Scientist: The target is a Sel1 repeat family protein from Gammaproteobacteria, possibly just one domain of it. Its sequence is MAERTSTENLLAEDMMALRSGIAAFETKQFVRAYQLLSPLAKAGNLDAQYRLAIMAQNGLGMVANQKEAEHWMRVAAEQGFDLAQHGLGFMYMQGECVKQDVPTRFPRNLK

The binder is a nanobody, numbered sequentially along its chain, and it starts as QVQLQESGGGLVQAGGSLRLSCAKSGRGVSINLYGWFRQAPGKEREFVAAIRSVDDRTNYADSVKGRFTILRDKGMNTAYLQMNSLEPEDTAVYYCAAFSIDASRPEPTPFWGQGTQVTVSS

This is the structural model for those sequences.
Amino acid sequence: MAERTSTENLLAEDMMALRSGIAAFETKQFVRAYQLLSPLAKAGNLDAQYRLAIMAQNGLGMVANQKEAEHWMRVAAEQGFDLAQHGLGFMYMQGECVKQDVPTRFPRNLK
Amino acid sequence: QVQLQESGGGLVQAGGSLRLSCAKSGRGVSINLYGWFRQAPGKEREFVAAIRSVDDRTNYADSVKGRFTILRDKGMNTAYLQMNSLEPEDTAVYYCAAFSIDASRPEPTPFWGQGTQVTVSS
């Protein structure tokens, strides 16, 4: 009981922000999604990082910013997040990444 | 798969200090909270300290406030417990815990270390 209460209080805010941020993203409330997800992405949450990358890449609720998109996609991909690994590969196929050594062949992940 | 490895336990005289470390390995899961718990012989496991990854906000059990400090590496791969002014009542196996959140799950997912013994002699 005490151990759950102590950790539950610290995590409840993050759980609410993550759920609300993803819901906002999926209902195209991108300004709200950014506000809710950005702190979690900075703290290392992989799903938040991925969604920030998508918003930055496509100018969703923000001015498009390819450097920010690549940053978040790469950070999440390097931590093993499958969607971000595919997203990073797609960025290289589109010529959106200029400073990382990634496969230059056409699409290795279509196997 | 997340794995946690504690180190830094041992024998120390009352009034002494120890620093415990908890190294995370594994990929694909982010950690939202690191915590330390302890279990003394014949007692239930109890909360000691926790640190939130988003802003480093901390929480401590009353019995350790002012004596123990939880810290973490900015890379979020290592958490620490600095234990000062140790008392015989602090003798326990100390466990590191890490908690991950996922929008698809109703509750956070815990990961536990194997524990490290701390013994405080009079």

Where is the site?

Colleague: Mostly on helices, spanning target residues Glu3 to Ile22, Pro39 to Asp47 and Glu78 to Gly80, with short loops included. All structures and binding effects here are computed predictions and should not be taken as experimental results.

Scientist: The first round makes Arg52→Phe + Pro108→Leu in the binder. What happens?

Colleague: It comes out far behind the start in the prediction. Arg52, in CDR2, forms salt bridges with the target's Glu13 and Asp14, while Pro108, in CDR3, rests against its Leu11. The variant cannot be placed reliably on the target. Phenylalanine cannot pair with acids, and leucine lacks proline's rigidity, so either could be responsible.

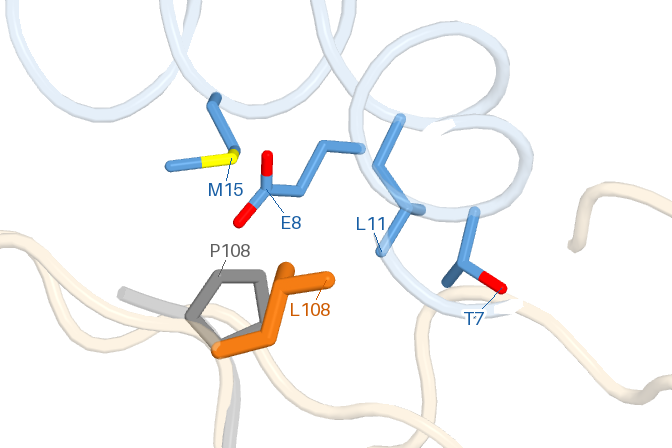
Pro108→Leu near target Thr7, Glu8, Leu11 and Met15, with the old side chain gray, the new one orange and target residues blue. Here and below, any dashes link polar atoms that lie close in one sampled model; only those that persist from model to model count as bonds in the text.

Scientist: How does Phe99→Ile fare?

Colleague: Predicted affinity is lower. In CDR3, Phe99 covers the target's Thr7 and Leu11, whereas isoleucine reaches only Leu11. Binder residues Leu33, Phe47 and Ala103 also lose some packing, suggesting that the broad ring helps seat the surrounding surface.

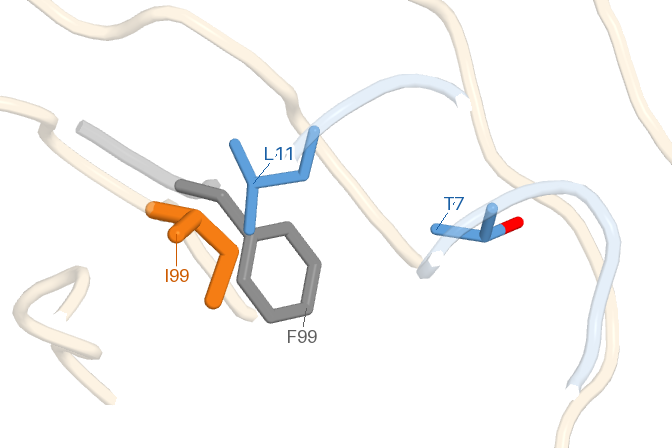
Phe99→Ile beside target Thr7 and Leu11.

Scientist: And Ile31→Val + Ile101→Phe?

Colleague: The pair is predicted to weaken binding. In CDR1, Ile31 has no lasting target contact, and valine only grazes the target's Ala43. In CDR3, Ile101 lies against target Asp14, Met15 and Leu18; phenylalanine keeps those and adds Leu11. The contacts alone don't explain the loss.

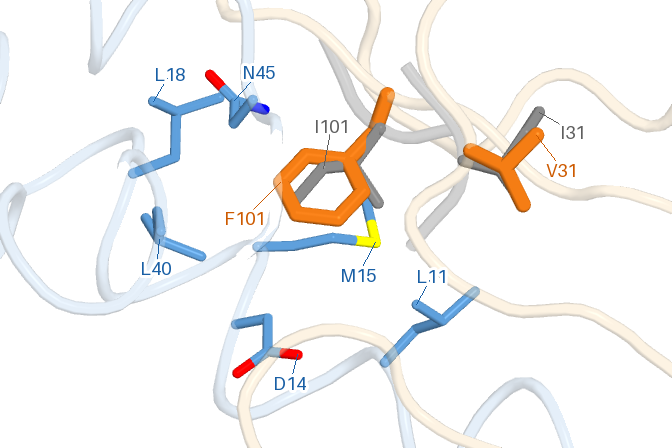
Ile31→Val + Ile101→Phe, with target Leu11, Asp14, Met15 and Leu18.

Scientist: What about Phe99→Thr + Pro108→Val?

Colleague: That is a much poorer predicted binder, with no dependable docked position. Both original residues press on the target's Leu11. Trading a large aromatic ring for a small polar group, while freeing the backbone at proline, plausibly undermines that hydrophobic patch, though the effects can't be separated.

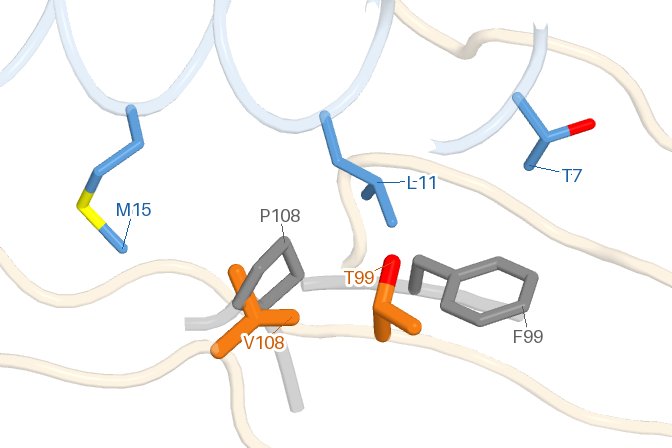
Phe99→Thr + Pro108→Val near target Thr7, Leu11 and Met15.

Scientist: Next is Arg27→His + Pro106→Glu.

Colleague: Predicted affinity is about the same. Arg27, in CDR1, hydrogen-bonds to the backbone of target Glu78 and leans on Gln79; histidine only brushes Gln79 and Gly80. In CDR3, residue 106 keeps its hydrogen bond to target Arg19, which uses the binder's backbone and so can survive a new side chain. The start remains the running best.

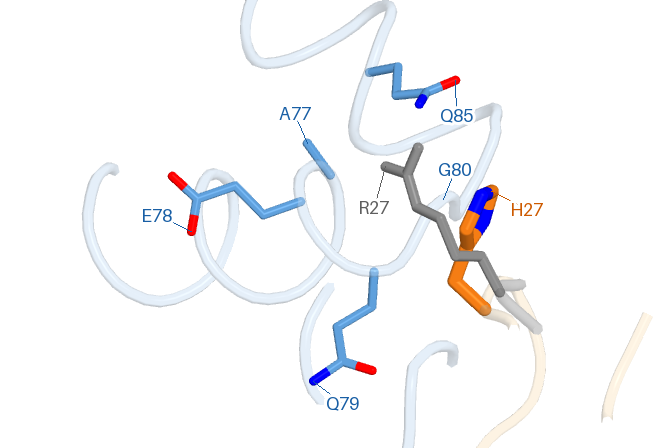
Arg27→His near target Glu78, Gln79 and Gly80.

Scientist: What does Ile101→Phe do alone?

Colleague: It is expected to hurt. The ring again adds target Leu11 to the contacts with Asp14, Met15 and Leu18, so this substitution suffices for a loss without Val31. Perhaps a flat, bulky ring fits this space less comfortably than a branched aliphatic chain, despite touching more of it.

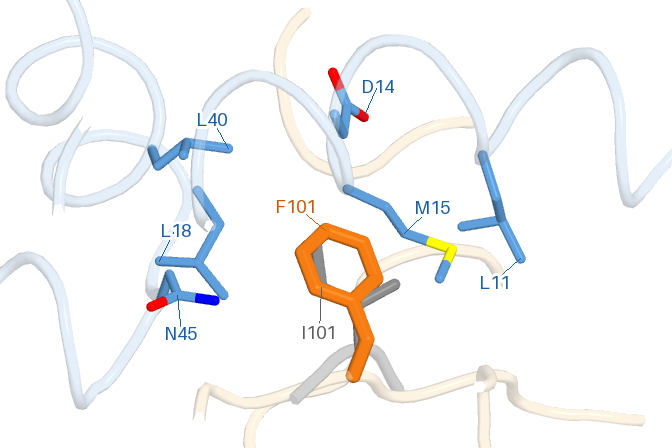
Ile101→Phe among target Leu11, Asp14, Met15 and Leu18.

Scientist: And Asn32→His + Asp102→Thr?

Colleague: This comes out ahead in the prediction and becomes the running best. In CDR1, Asn32 only skims the target, whereas histidine packs against target Asn45 and hydrogen-bonds to it. In CDR3, residue 102 stays marginal, but threonine removes a negative charge near target Asp47. The binder's Ile101 gains a backbone hydrogen bond to Asn45 and contact with Leu11, while some CDR3 contacts with target Leu18 and Arg19 disappear. Either substitution could contribute.

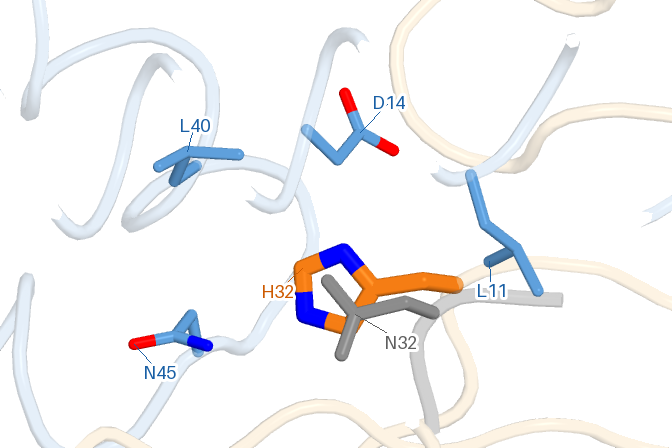
Asn32→His near target Leu11, Asp14, Leu40 and Asn45.

Scientist: With those in place, how does Leu33→Tyr + Arg57→Pro do?

Colleague: Predicted affinity drops. Tyrosine retains the packing of CDR1's Leu33 on target Thr7, Leu10 and Leu11, adding hydrogen bonds to Asp14 and the Leu11 backbone. But proline removes the salt bridge between CDR2's Arg57 and target Glu13, and the binder's His32 loses its hold on Asn45. The new bonds apparently don't compensate.

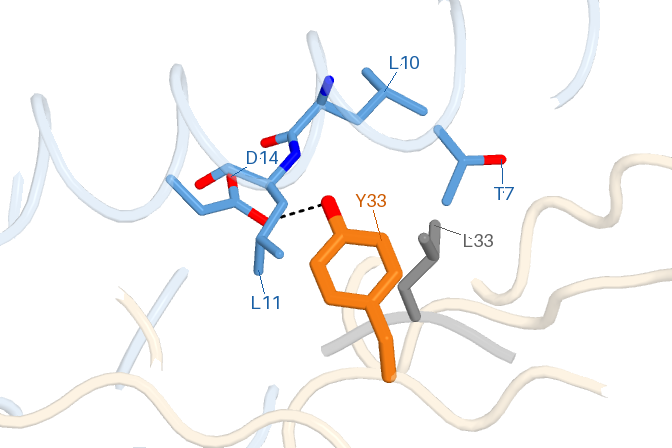
Leu33→Tyr against target Thr7, Leu10, Leu11 and Asp14.

Scientist: What follows from Gly28→Thr + Thr102→Asp?

Colleague: The prediction hardly moves. Threonine in CDR1 rests on target Gln79, which glycine only grazes in the running best. Asp102 puts a negative charge back near target Asp47. Better packing might offset repulsion, or both effects might be small. Neither substitution is kept.

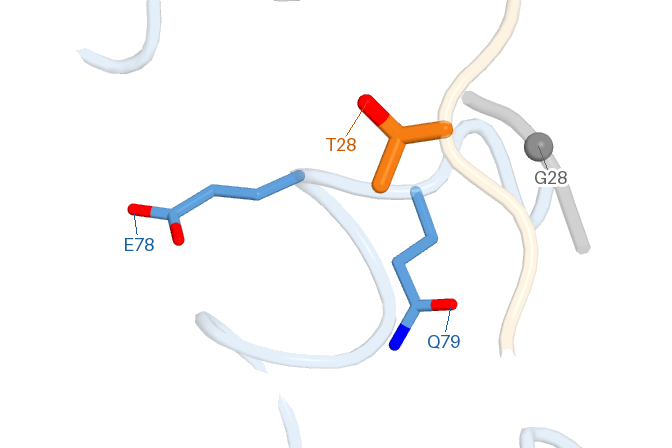
Gly28→Thr beside target Glu78 and Gln79.

Scientist: And His32→Thr?

Colleague: It comes out level in the prediction, so histidine stays. Threonine gives up the hydrogen bond and packing with target Asn45 and settles against Leu11 and Asp14 instead. This position seems to have more than one workable way of meeting the target, and that particular hydrogen bond looks replaceable.

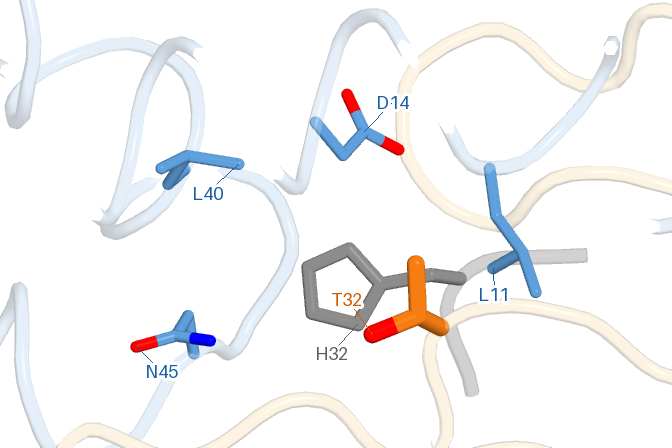
His32→Thr among target Leu11, Asp14, Leu40 and Asn45.

Scientist: Does Arg27→Lys change anything?

Colleague: Predicted binding is essentially unchanged, and arginine is retained. In the running best it only brushes target Glu78, and lysine is similarly loose beside Glu78 and Gln79. With the histidine variant, this suggests a tolerant edge of the interface.

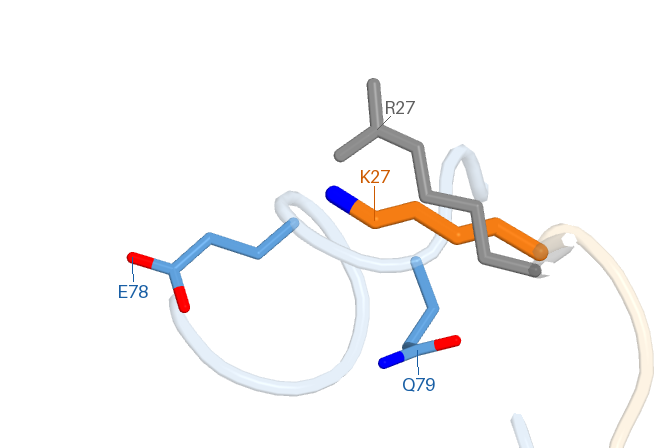
Arg27→Lys near target Glu78 and Gln79.

Scientist: What about Ser53→Arg?

Colleague: It is predicted to strengthen binding and joins the running best. Both side chains at this CDR2 position make only glancing contact with target Ala43, while the binder's His32 gains packing on Asp14. Extra positive charge may suit a site with several acids, but no new salt bridge appears, so the reason is uncertain.

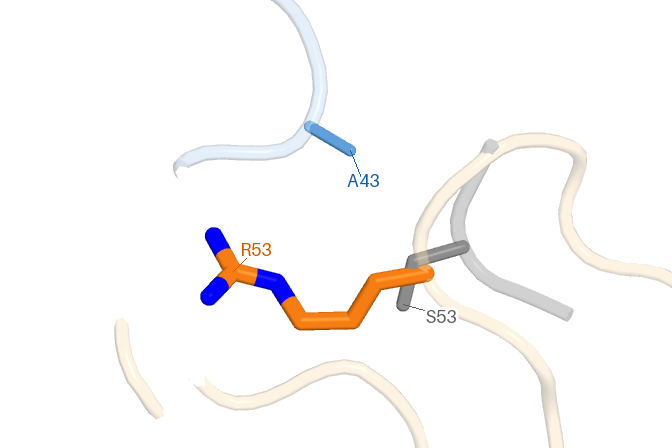
Ser53→Arg beside target Ala43.

Scientist: And Val29→Ile?

Colleague: Predicted affinity holds steady, so valine stays. Either residue at this CDR1 position just grazes target Leu46, and the extra carbon finds no new contact.

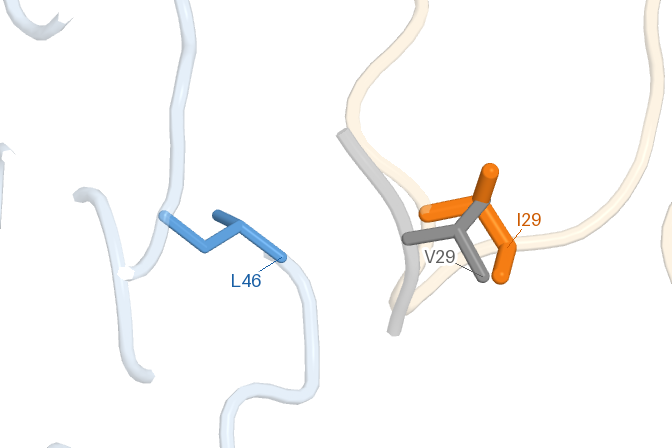
Val29→Ile near target Leu46.

Scientist: How about Ile31→Pro?

Colleague: That makes a poorer predicted binder. Residue 31 stays at the fringe of target Ala43, but neighboring His32 loses the hydrogen bond and packing it now has with target Asp14. The binder's Phe47 also leaves Thr7, though some contacts form elsewhere. Proline restricts the backbone and may reshape CDR1 unfavorably.

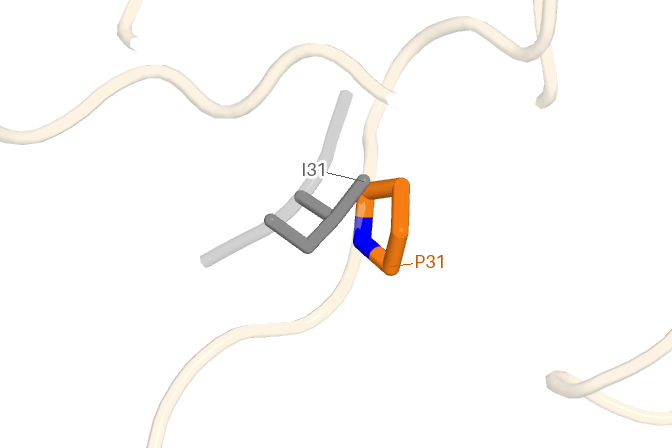
Ile31→Pro, with no target residue close enough to be drawn.

Scientist: What happens with Arg52→Gln + Glu107→Ile?

Colleague: Predicted affinity is far lower. Glutamine hydrogen-bonds to target Asp14 and the Leu10 backbone, but being neutral it cannot reproduce arginine's salt bridges with Glu13 and Asp14. The binder's His32 loses Asp14 too. In CDR3, residue 107 has only faint contact near target Met15 either way. The lost charge pairing is a plausible cause, but Ile107 may share the blame.

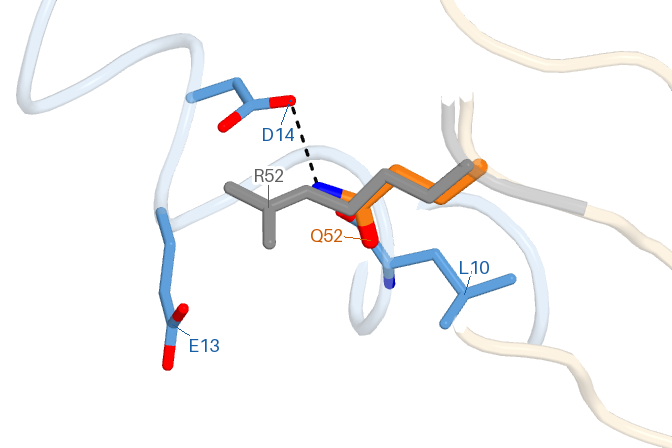
Arg52→Gln near target Leu10, Glu13 and Asp14.

Scientist: And Val29→Ile + Ile31→Leu?

Colleague: Together they are expected to help, and both enter the running best. Ile29 lightly touches target Gly44 as well as Leu46, and Leu31 remains on the fringe of Ala43. Since Ile29 alone makes no predicted difference, the gain points to Leu31 or the combination. These sparse contacts don't explain it; the shape of CDR1 might.

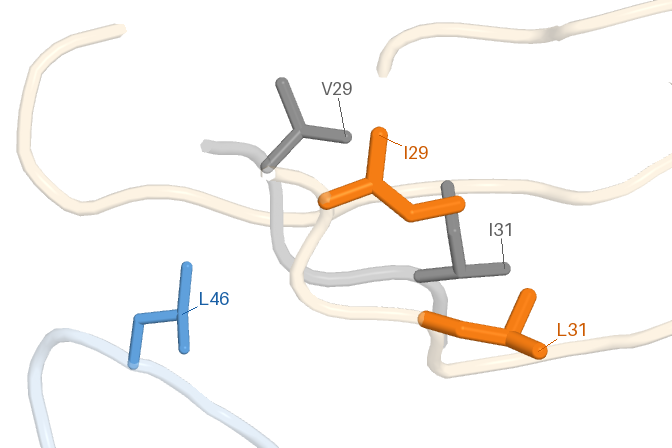
Val29→Ile + Ile31→Leu, with target Leu46.

Scientist: What does Ile29→Val + Glu107→Gly do?

Colleague: It falls far behind the running best in the prediction. Valine loses the light touch on target Gly44, glycine only skims Met15 and Arg19, and the binder's His32 again loses its contacts with Asp14. Glycine may loosen CDR3. Both variants lacking Glu107 suffer large predicted losses, hinting at a structural role, but each carries another substitution.

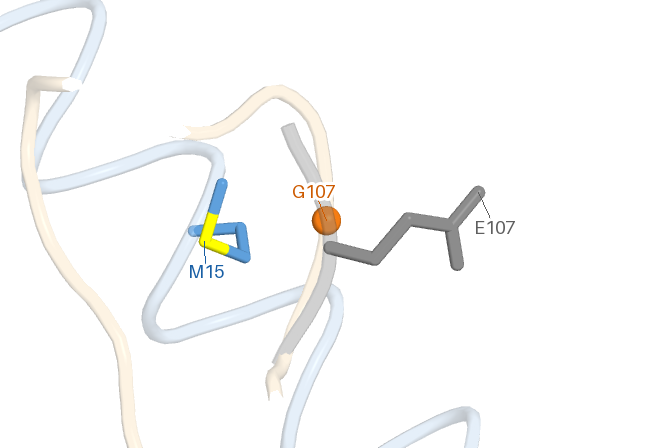
Glu107→Gly near target Met15.

Scientist: Which design is best overall?

Colleague: The one carrying Val29→Ile + Ile31→Leu + Asn32→His + Ser53→Arg + Asp102→Thr. It is a far better predicted binder than the start, with a confidently modelled interface. Its sequence is QVQLQESGGGLVQAGGSLRLSCAKSGRGISLHLYGWFRQAPGKEREFVAAIRRVDDRTNYADSVKGRFTILRDKGMNTAYLQMNSLEPEDTAVYYCAAFSITASRPEPTPFWGQGTQVTVSS

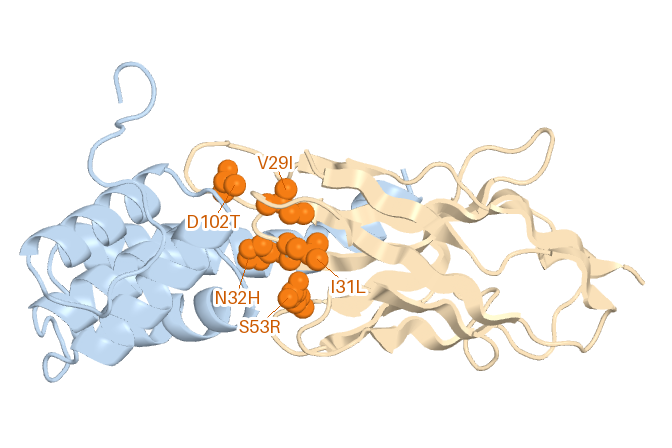
The final complex, with the target pale blue, the binder pale orange and side chains that differ from the start as orange spheres.

Scientist: So what does this target want from a binder?

Colleague: The predictions favor hydrophobic cover for the target's Leu11 and its neighbors, supplied by binder residues Leu33, Phe99, Ile101 and Pro108. Fit seems to matter more than bulk, with phenylalanine preferred at 99 and isoleucine at 101. The framework's Phe37 and Phe47 extend that cover toward target Glu3, Ser6 and Thr7.

Alongside, they favor positive charge, with binder Arg52 pairing with target Glu13 and Asp14, and Arg57 with Glu13. Arginine is also preferred at 53, where the final model has it hydrogen-bonding to the backbone of target Ala43. Binder His32 bridges target Asp14 and Asn45, although threonine does about as well where tried. Ile29 with Leu31 is the favored CDR1 pairing, while position 27 is tolerant.

They argue against proline at binder position 31 and against swapping the side chains at 99 and 101 for isoleucine and phenylalanine respectively. Replacing Arg52, Arg57, Glu107 or Pro108 also looks risky, though that evidence comes only from paired substitutions.